Side-chain variants of a minibinder against bacterial arsenate reductase

Target, arsenate reductase: MTTITIYHNPRCSKSRAALAILKEKGHTANIIEYLKQGVSEQEIQQLLNQLDLSIADILRQNEDYYKTHKLNTIIDEKSLINHLIQAPKLLQRPIVIYNNKAIIARPPERVLEIL

Starting binder, 75 residues: SNREIFQRIKQYLKGRTLLRREMKHLVHILRNIKRRDGKIAGPVQELIDFMNALIASVKPGETATVVLSQKMLSQ

Predicted structure:
């Protein structure tokens, strides 16, 4: 039996919509409010592995932090991971994990692809 | 500068073993290196094409060792 996990921001409409779809489909999700808990390096590496996306794809590039710290110029993944640890609001959301697969649910209906 | 970023990426790549997703990140940076006319310079595009071919040759979660030709290093 496999748990569904969602990296969730309650103030984000797409994050709320993705969670609503999971509940509508009868799933109880393990909710990670990453803005409260933060994210560890190990969690970020696992997300990148499961998503098969670059670090740039999971960073919210419209954030002021991204612009002021010129994250677009940083070459190495570890430095960007460290920035994400320091500023969890940089994390793109929602991220849903099921059966060792992950997806960024933008639009929220993408959660159906991994159920 | 654009030339500085391009040279830094080449130096970073020299003989380095990278995950597929790390190579995708470098392509992301390279695609943002544009001349004032909005076009990507030929040497930058050549590196992008090389990296994309390498990315296509490995599975998610796998690594590849990047070996740049002398032509690519000199540009």
């Amino acid at each position: 039996m496999t748990t569904i996990t969602i990296y969730h921001n309650p103030r984000c409409s797409k994050s709320r919509a993705a969670l609503a779809i999971l509940k509508e489909k009868g799933h109880t999700a393990n909710i990670i409010e990453y803005l409260k808990q933060g994210v560890s390096e190990q969690e970020i590496q696992q997300l990148l592995n499961q998503l098969d996306l670059s670090i740039a794809d999971i960073l919210r590039q419209n954030e002021d932090y991204y612009k002021t710290h010129k994250l677009n110029t940083i070459i190495d993944e570890k430095s960007l991971i460290n920035h994400l640890i320091q500023a969890p609001k940089l994390l793109q959301r929602p991220i849903v994990i099921y059966n060792n697969k992950a997806i960024i649910a933008r639009p929220p209906e993408r959660v159906l692809e991994i159920l | 500068s654009n030339r500085e970023i391009f040279q830094r990426i080449k130096q970073y790549l020299k003989g380095r073993t990278l995950l597929r997703r790390e190579m995708k990140h470098l392509v992301h940076i390279l695609r943002n290196i544009k001349r004032r006319d909005g076009k990507i310079a030929g040497p930058v595009q050549e590196l992008i094409d090389f990296m994309n071919a390498l990315i296509a040759s490995v599975k998610p979660g796998e690594t590849a060792t990047v070996v740049l030709s002398q032509k690519m290093l000199s540009q």

The site on the target combines helical residues, including L48, N49, I55, A56, E77 and L80, with loop residues around D52 and I75. It offers both nonpolar side chains and the carboxylates of D52, D76 and E77. The starting binder meets it mainly through helix 2, with further contacts from helix 1 and from P60 in a loop. All structures and binding effects described here are computed, not measured.

Each design is made from the baseline, the best variant so far, and compared with it. The starting binder is the first baseline, and all edits are to the binder.

The first design combines R8F in helix 1 with R21W in helix 2, and it underperforms in silico by a wide margin. In the baseline, binder R8 only grazes target T73 and I75, whereas R21 rests against target L48, hydrogen-bonds to N49 and forms a salt bridge with E77. The edited binder cannot be placed reliably on the target, so its contacts are unknown. Both edits exchange a positive charge for an aromatic ring, and their effects cannot be separated here.

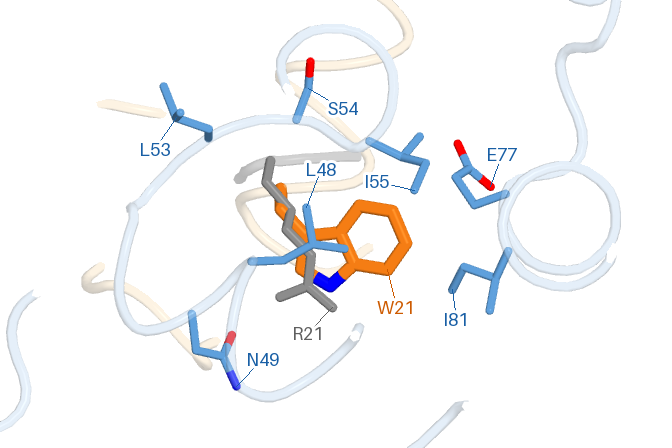
R21W near target L48, N49 and E77, with the old side chain in gray, the new one in orange and target residues in blue. Throughout, dashed lines are the polar contacts of just the one model drawn; some don't hold up in repeat predictions, and the text doesn't count them.

H28Y, in helix 2, is predicted to be harmless but brings no clear gain. The histidine lies against target A56. Tyrosine keeps that contact and reaches farther, forming hydrogen bonds with target Q61 and Y66. These bonds may do little more than replace bonds to water. The baseline is unchanged.

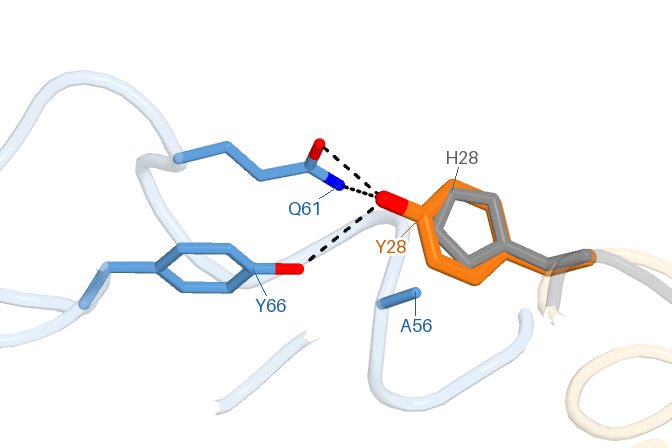
H28Y beside target A56, Q61 and Y66.

With R8N and E22R together, predicted affinity is much lower. Binder E22, in helix 2, sits close to the like-charged target E77, and arginine turns that pairing into a salt bridge. N8 makes only glancing contact with target I75. Elsewhere, binder R21 gains a hydrogen bond to target Q45, and binder Y12 loses contact with target D76. These mostly favorable-looking changes do not explain the result, and neither edit is kept.

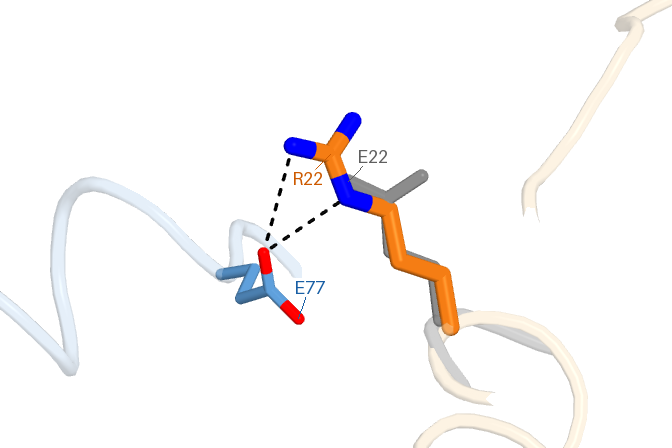
E22R beside target E77.

K24I, in helix 2, leaves predicted affinity about the same. Lysine donates a hydrogen bond to the backbone of target D52, while isoleucine leans on target S54 instead, and binder H28 loses its contact with target A56. The new packing may roughly offset what is given up. The baseline retains K24.

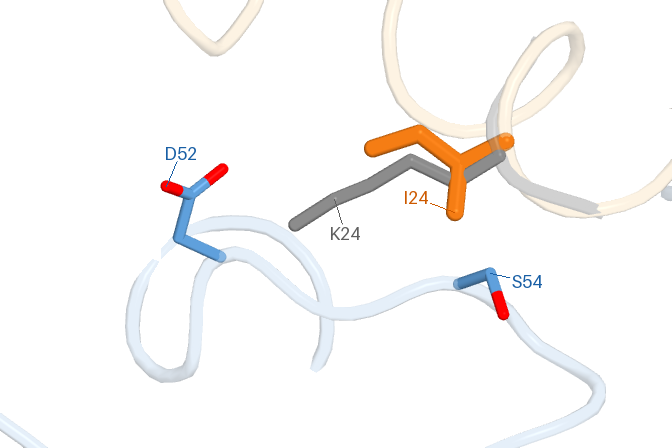
K24I with target D52 and S54.

R21K is predicted to be very harmful. The arginine engages target L48, N49 and E77, but with lysine no dependable model of the complex emerges. Since this single edit preserves the charge, a positive group alone appears insufficient. Arginine's longer reach and broad, flat guanidinium group probably let it bond to target N49 and E77 at once.

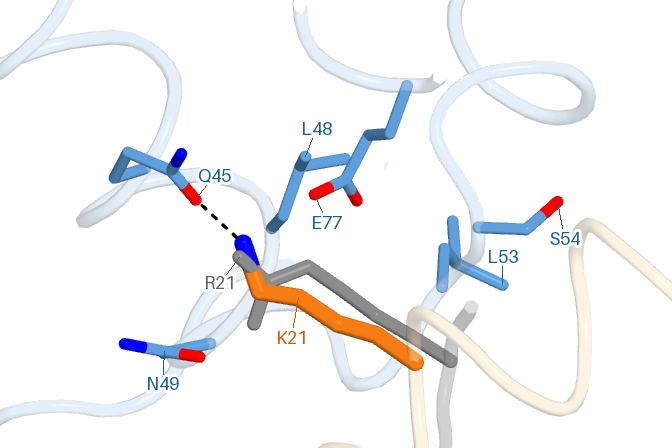
R21K among target Q45, L48, N49 and E77.

The design carrying L26F, in helix 2, strongly underperforms in silico. Leucine and phenylalanine both touch target I75, but the surroundings shift. The hydrogen bond from binder H25 moves from the backbone of target I74 to that of I75, and binder Y12 and E22 lose their packing against target D76 and E77, respectively. Binder R21 adds contacts with target Q45 and L53. The larger ring plausibly disturbs how the binder sits on this loop.

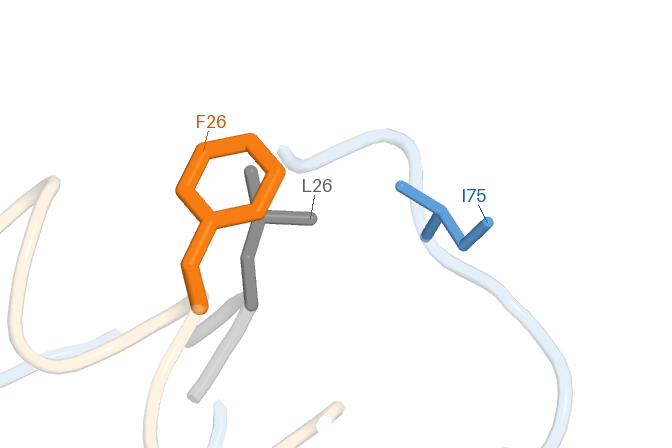
L26F next to target I75.

With I29L, also in helix 2, predicted affinity increases. Both isomers lie against target I75, so the contacts alone do not account for the gain. Leucine is generally better suited to a helix than the beta-branched isoleucine, and its shape may also fit this spot better. I29L is carried forward into the new baseline.

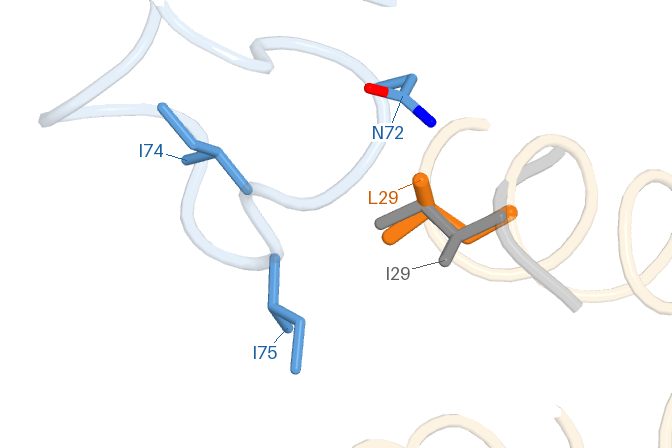
I29L near target N72, I74 and I75.

Y12K, in helix 1, sharply decreases predicted affinity. The tyrosine lies across target I75 and D76, and lysine still touches I75 while forming a salt bridge with D76. However, binder H25 switches its hydrogen bond from the backbone of target I74 to that of I75, and binder R21 and E22 no longer pack against target E77. The ion pair seems a poor substitute for the broad surface of the ring.

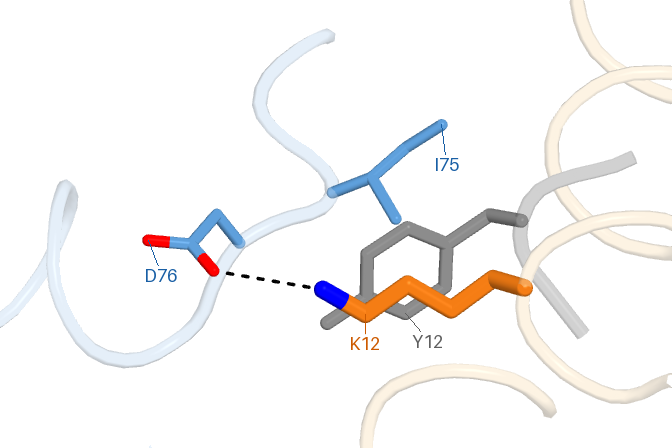
Y12K with target I75 and D76.

Pairing R21L with L29F gives a design that greatly underperforms the baseline in silico. Leucine at position 21 cannot reproduce arginine's polar bonds to target N49 and E77, and phenylalanine adds bulk where binder L29 meets target I75. The modelled arrangement is too uncertain to show new contacts, and either edit, or both, could be responsible.

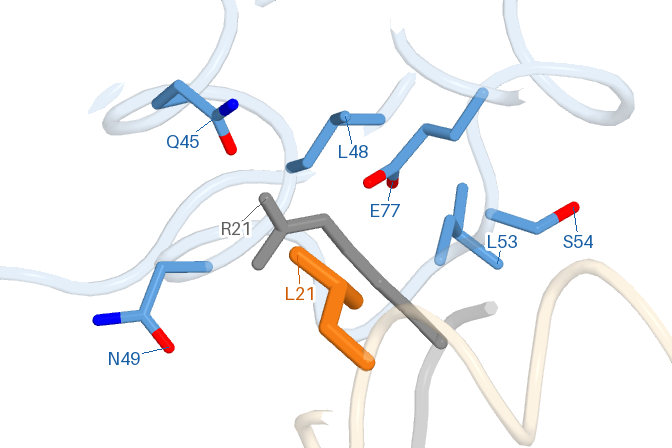
R21L near target L48, N49 and E77.

R20F and H28Y, both in helix 2, are together predicted to be harmful. Binder R20 forms a salt bridge with target D52, which F20 hardly reaches, and binder K24 also loses the salt bridge and backbone hydrogen bond it makes to D52 in this baseline. Y28 keeps the contact with target A56 and hydrogen-bonds to Q61. Because H28Y alone is neutral in the starting binder, the weakened hold on target D52 is the likelier cause, although R20F is not tested alone.

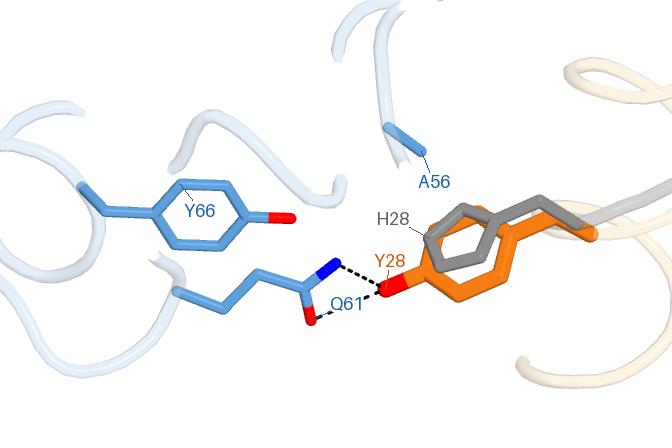
H28Y with target A56, Q61 and Y66.

For I9M, in helix 1, predicted affinity is lower. Isoleucine sits against target I75, whereas methionine only brushes it, and binder Y12 loses contact with target D76. A compact, branched side chain probably maintains this nonpolar contact better than a longer, flexible one.

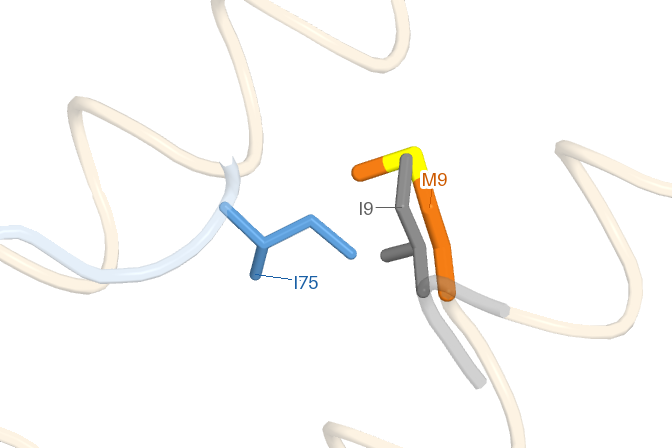
I9M beside target I75.

When R8E is combined with R20Y, predicted affinity decreases steeply. In the baseline, binder R8 lies against target I75 and R20 pairs with target D52, and each replacement makes only marginal contact with the same partner. Binder K24 again loses its bonds to target D52. The edits also make the binder more negative opposite an acidic site, which may add to the penalty, but their individual shares are unknown.

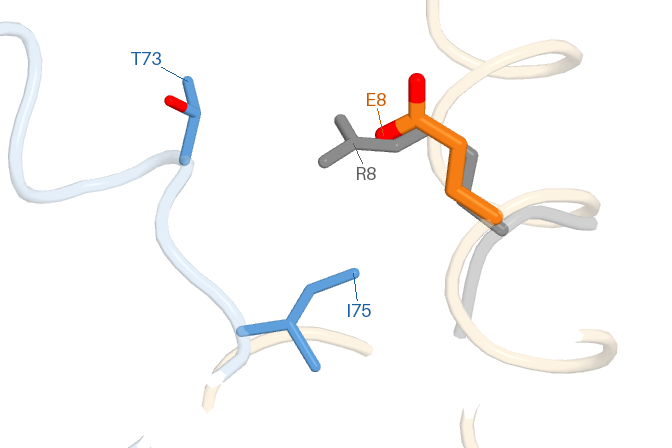
R8E near target T73 and I75.

The K24N design underperforms in silico. Lysine engages both the backbone and the carboxylate of target D52, while the shorter, neutral asparagine merely skims target S54. As K24I is tolerated in the starting binder, charge may not be essential here. Asparagine seems to give up the bonds to D52 without supplying packing in return.

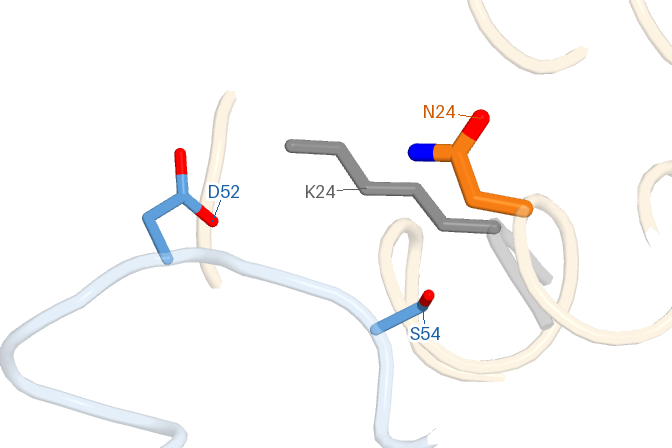
K24N with target D52 and S54.

P60E, in a binder loop, is predicted to be harmful. Proline touches target D52, and glutamate does too, but it places a negative charge beside that carboxylate. Repulsion is a likely explanation, and the loss of proline's rigidity may contribute.

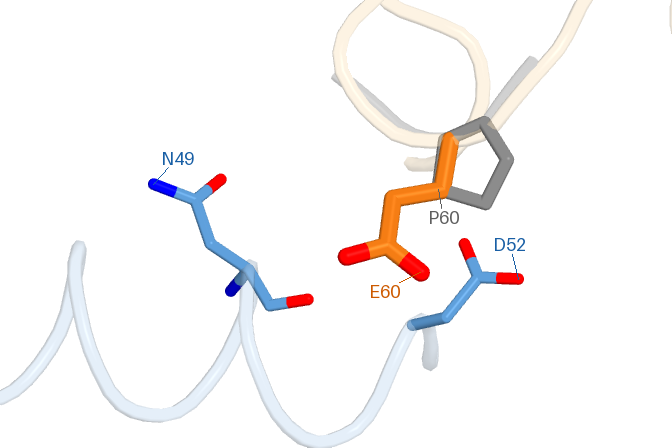
P60E near target N49 and D52.

A design with both R8M and Y12R has far lower predicted affinity than the baseline. M8 preserves the contact that R8 makes with target I75. R12 also touches I75 but lacks tyrosine's contact with target D76. In addition, binder H25 loses its hydrogen bond to the backbone of target I74, and binder R21 and E22 lose their packing against target E77. This design alone cannot assign the loss to either edit.

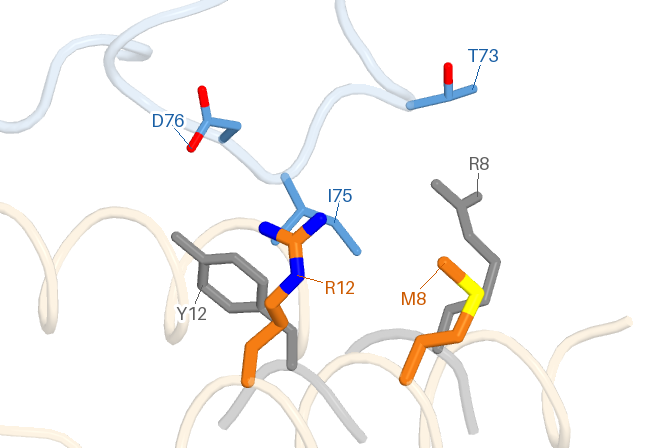
Y12R and R8M with target T73, I75 and D76.

Y12R on its own is predicted to be very harmful, so the loss does not require R8M. Arginine keeps the contact with target I75 but not with D76, and binder H25 gains packing and a backbone hydrogen bond with target I75. Taken with Y12K, this suggests that a flexible, positive side chain cannot stand in for tyrosine, even next to an aspartate.

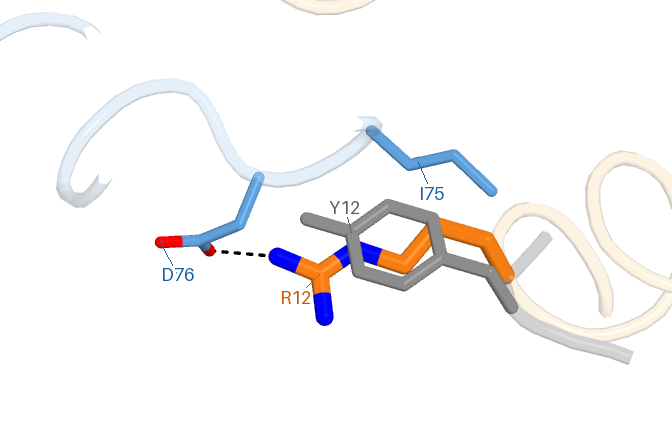
Y12R beside target I75 and D76.

The combination of L26I and H28Y outperforms the baseline in silico. Position 26 is at the fringe of target I75 both before and after, while Y28 stays against target A56 and adds a hydrogen bond to Q61. Nearby, binder K24 now touches target S54, and binder H25 hydrogen-bonds to S54 and contacts A56. Helix 2 thus appears to settle more closely onto this stretch. H28Y alone is neutral in the starting binder and L26I is not tested alone, so the gain is credited to the pair. Both edits enter the baseline.

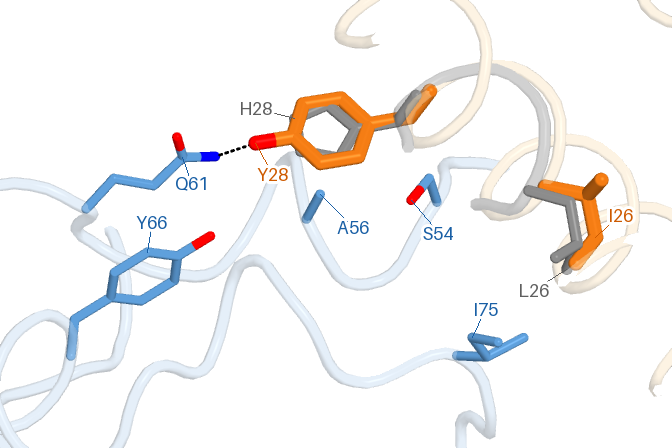
H28Y and L26I with target S54, A56, Q61, Y66 and I75.

R21F lowers predicted affinity. The ring lies against target Q45, L48, N49 and E77, but it cannot form arginine's hydrogen bond to N49 or salt bridge with E77. Binder H25 also loses its contacts with target S54 and A56. Gains elsewhere, including a hydrogen bond from binder Y12 to target D76, do not compensate. Packing apparently replaces only part of what arginine provides.

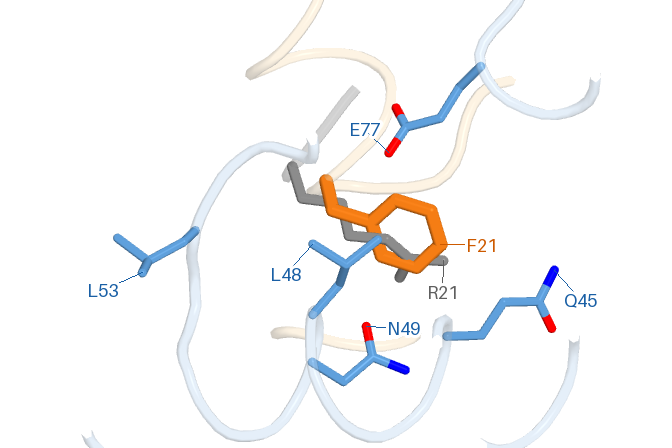
R21F among target Q45, L48, N49 and E77.

I5F, in helix 1, is predicted to be helpful. Isoleucine has no consistent contact with the target, whereas phenylalanine reaches target T73 and I75. The larger ring probably extends the nonpolar cover over this loop. I5F is carried forward.

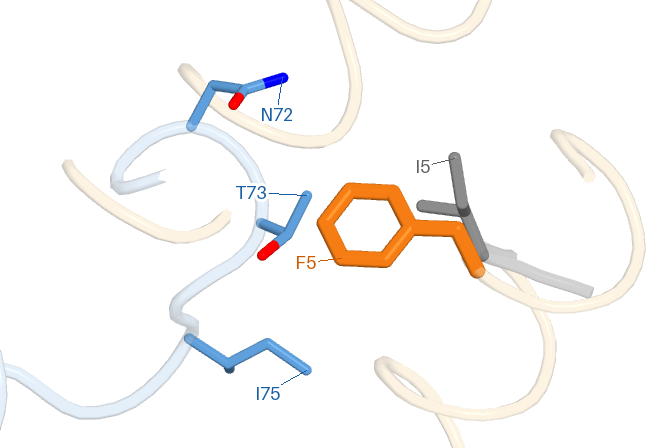
I5F near target N72, T73 and I75.

The best design overall carries I5F, L26I, H28Y and I29L. It far outperforms the starting binder in silico, and its interface is modelled with confidence.

Final binder: SNREFFQRIKQYLKGRTLLRREMKHIVYLLRNIKRRDGKIAGPVQELIDFMNALIASVKPGETATVVLSQKMLSQ

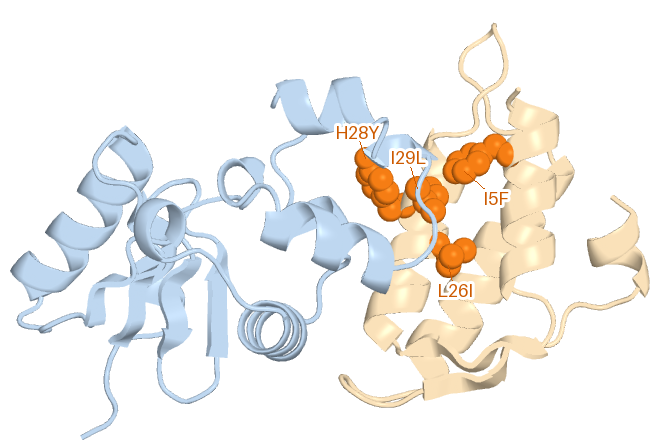
The final complex, with the target in pale blue, the binder in pale orange and side chains that differ from the start as orange spheres.

The predictions favor a binder that surrounds target I75 with well-fitted, largely nonpolar side chains: aromatic rings at binder positions 5 and 12, isoleucine at 9 and leucine at 29. Binder R8 also lies against I75 and hydrogen-bonds to the backbone of target T73, though its own contribution is never isolated. Along helix 2, binder H25, which is never varied, bonds to target S54 and the I74 backbone. Isoleucine at 26 is favored together with tyrosine at 28, which reaches target A56 and Q61.

On the acidic part of the site, the predictions favor arginine at binder position 21, spanning target L48, N49 and E77. Target D52 is served by binder R20 and K24, although isoleucine at 24 is tolerated in the starting binder. The results argue against lysine or arginine at 12, methionine at 9, phenylalanine at 26, asparagine at 24, glutamate at 60 and even a lysine substitution at 21. Paired edits also cast doubt on aromatic residues at 20. A new salt bridge is no guarantee of higher predicted affinity, and the favored edits preserve the existing polar bonds while refining the packing around them.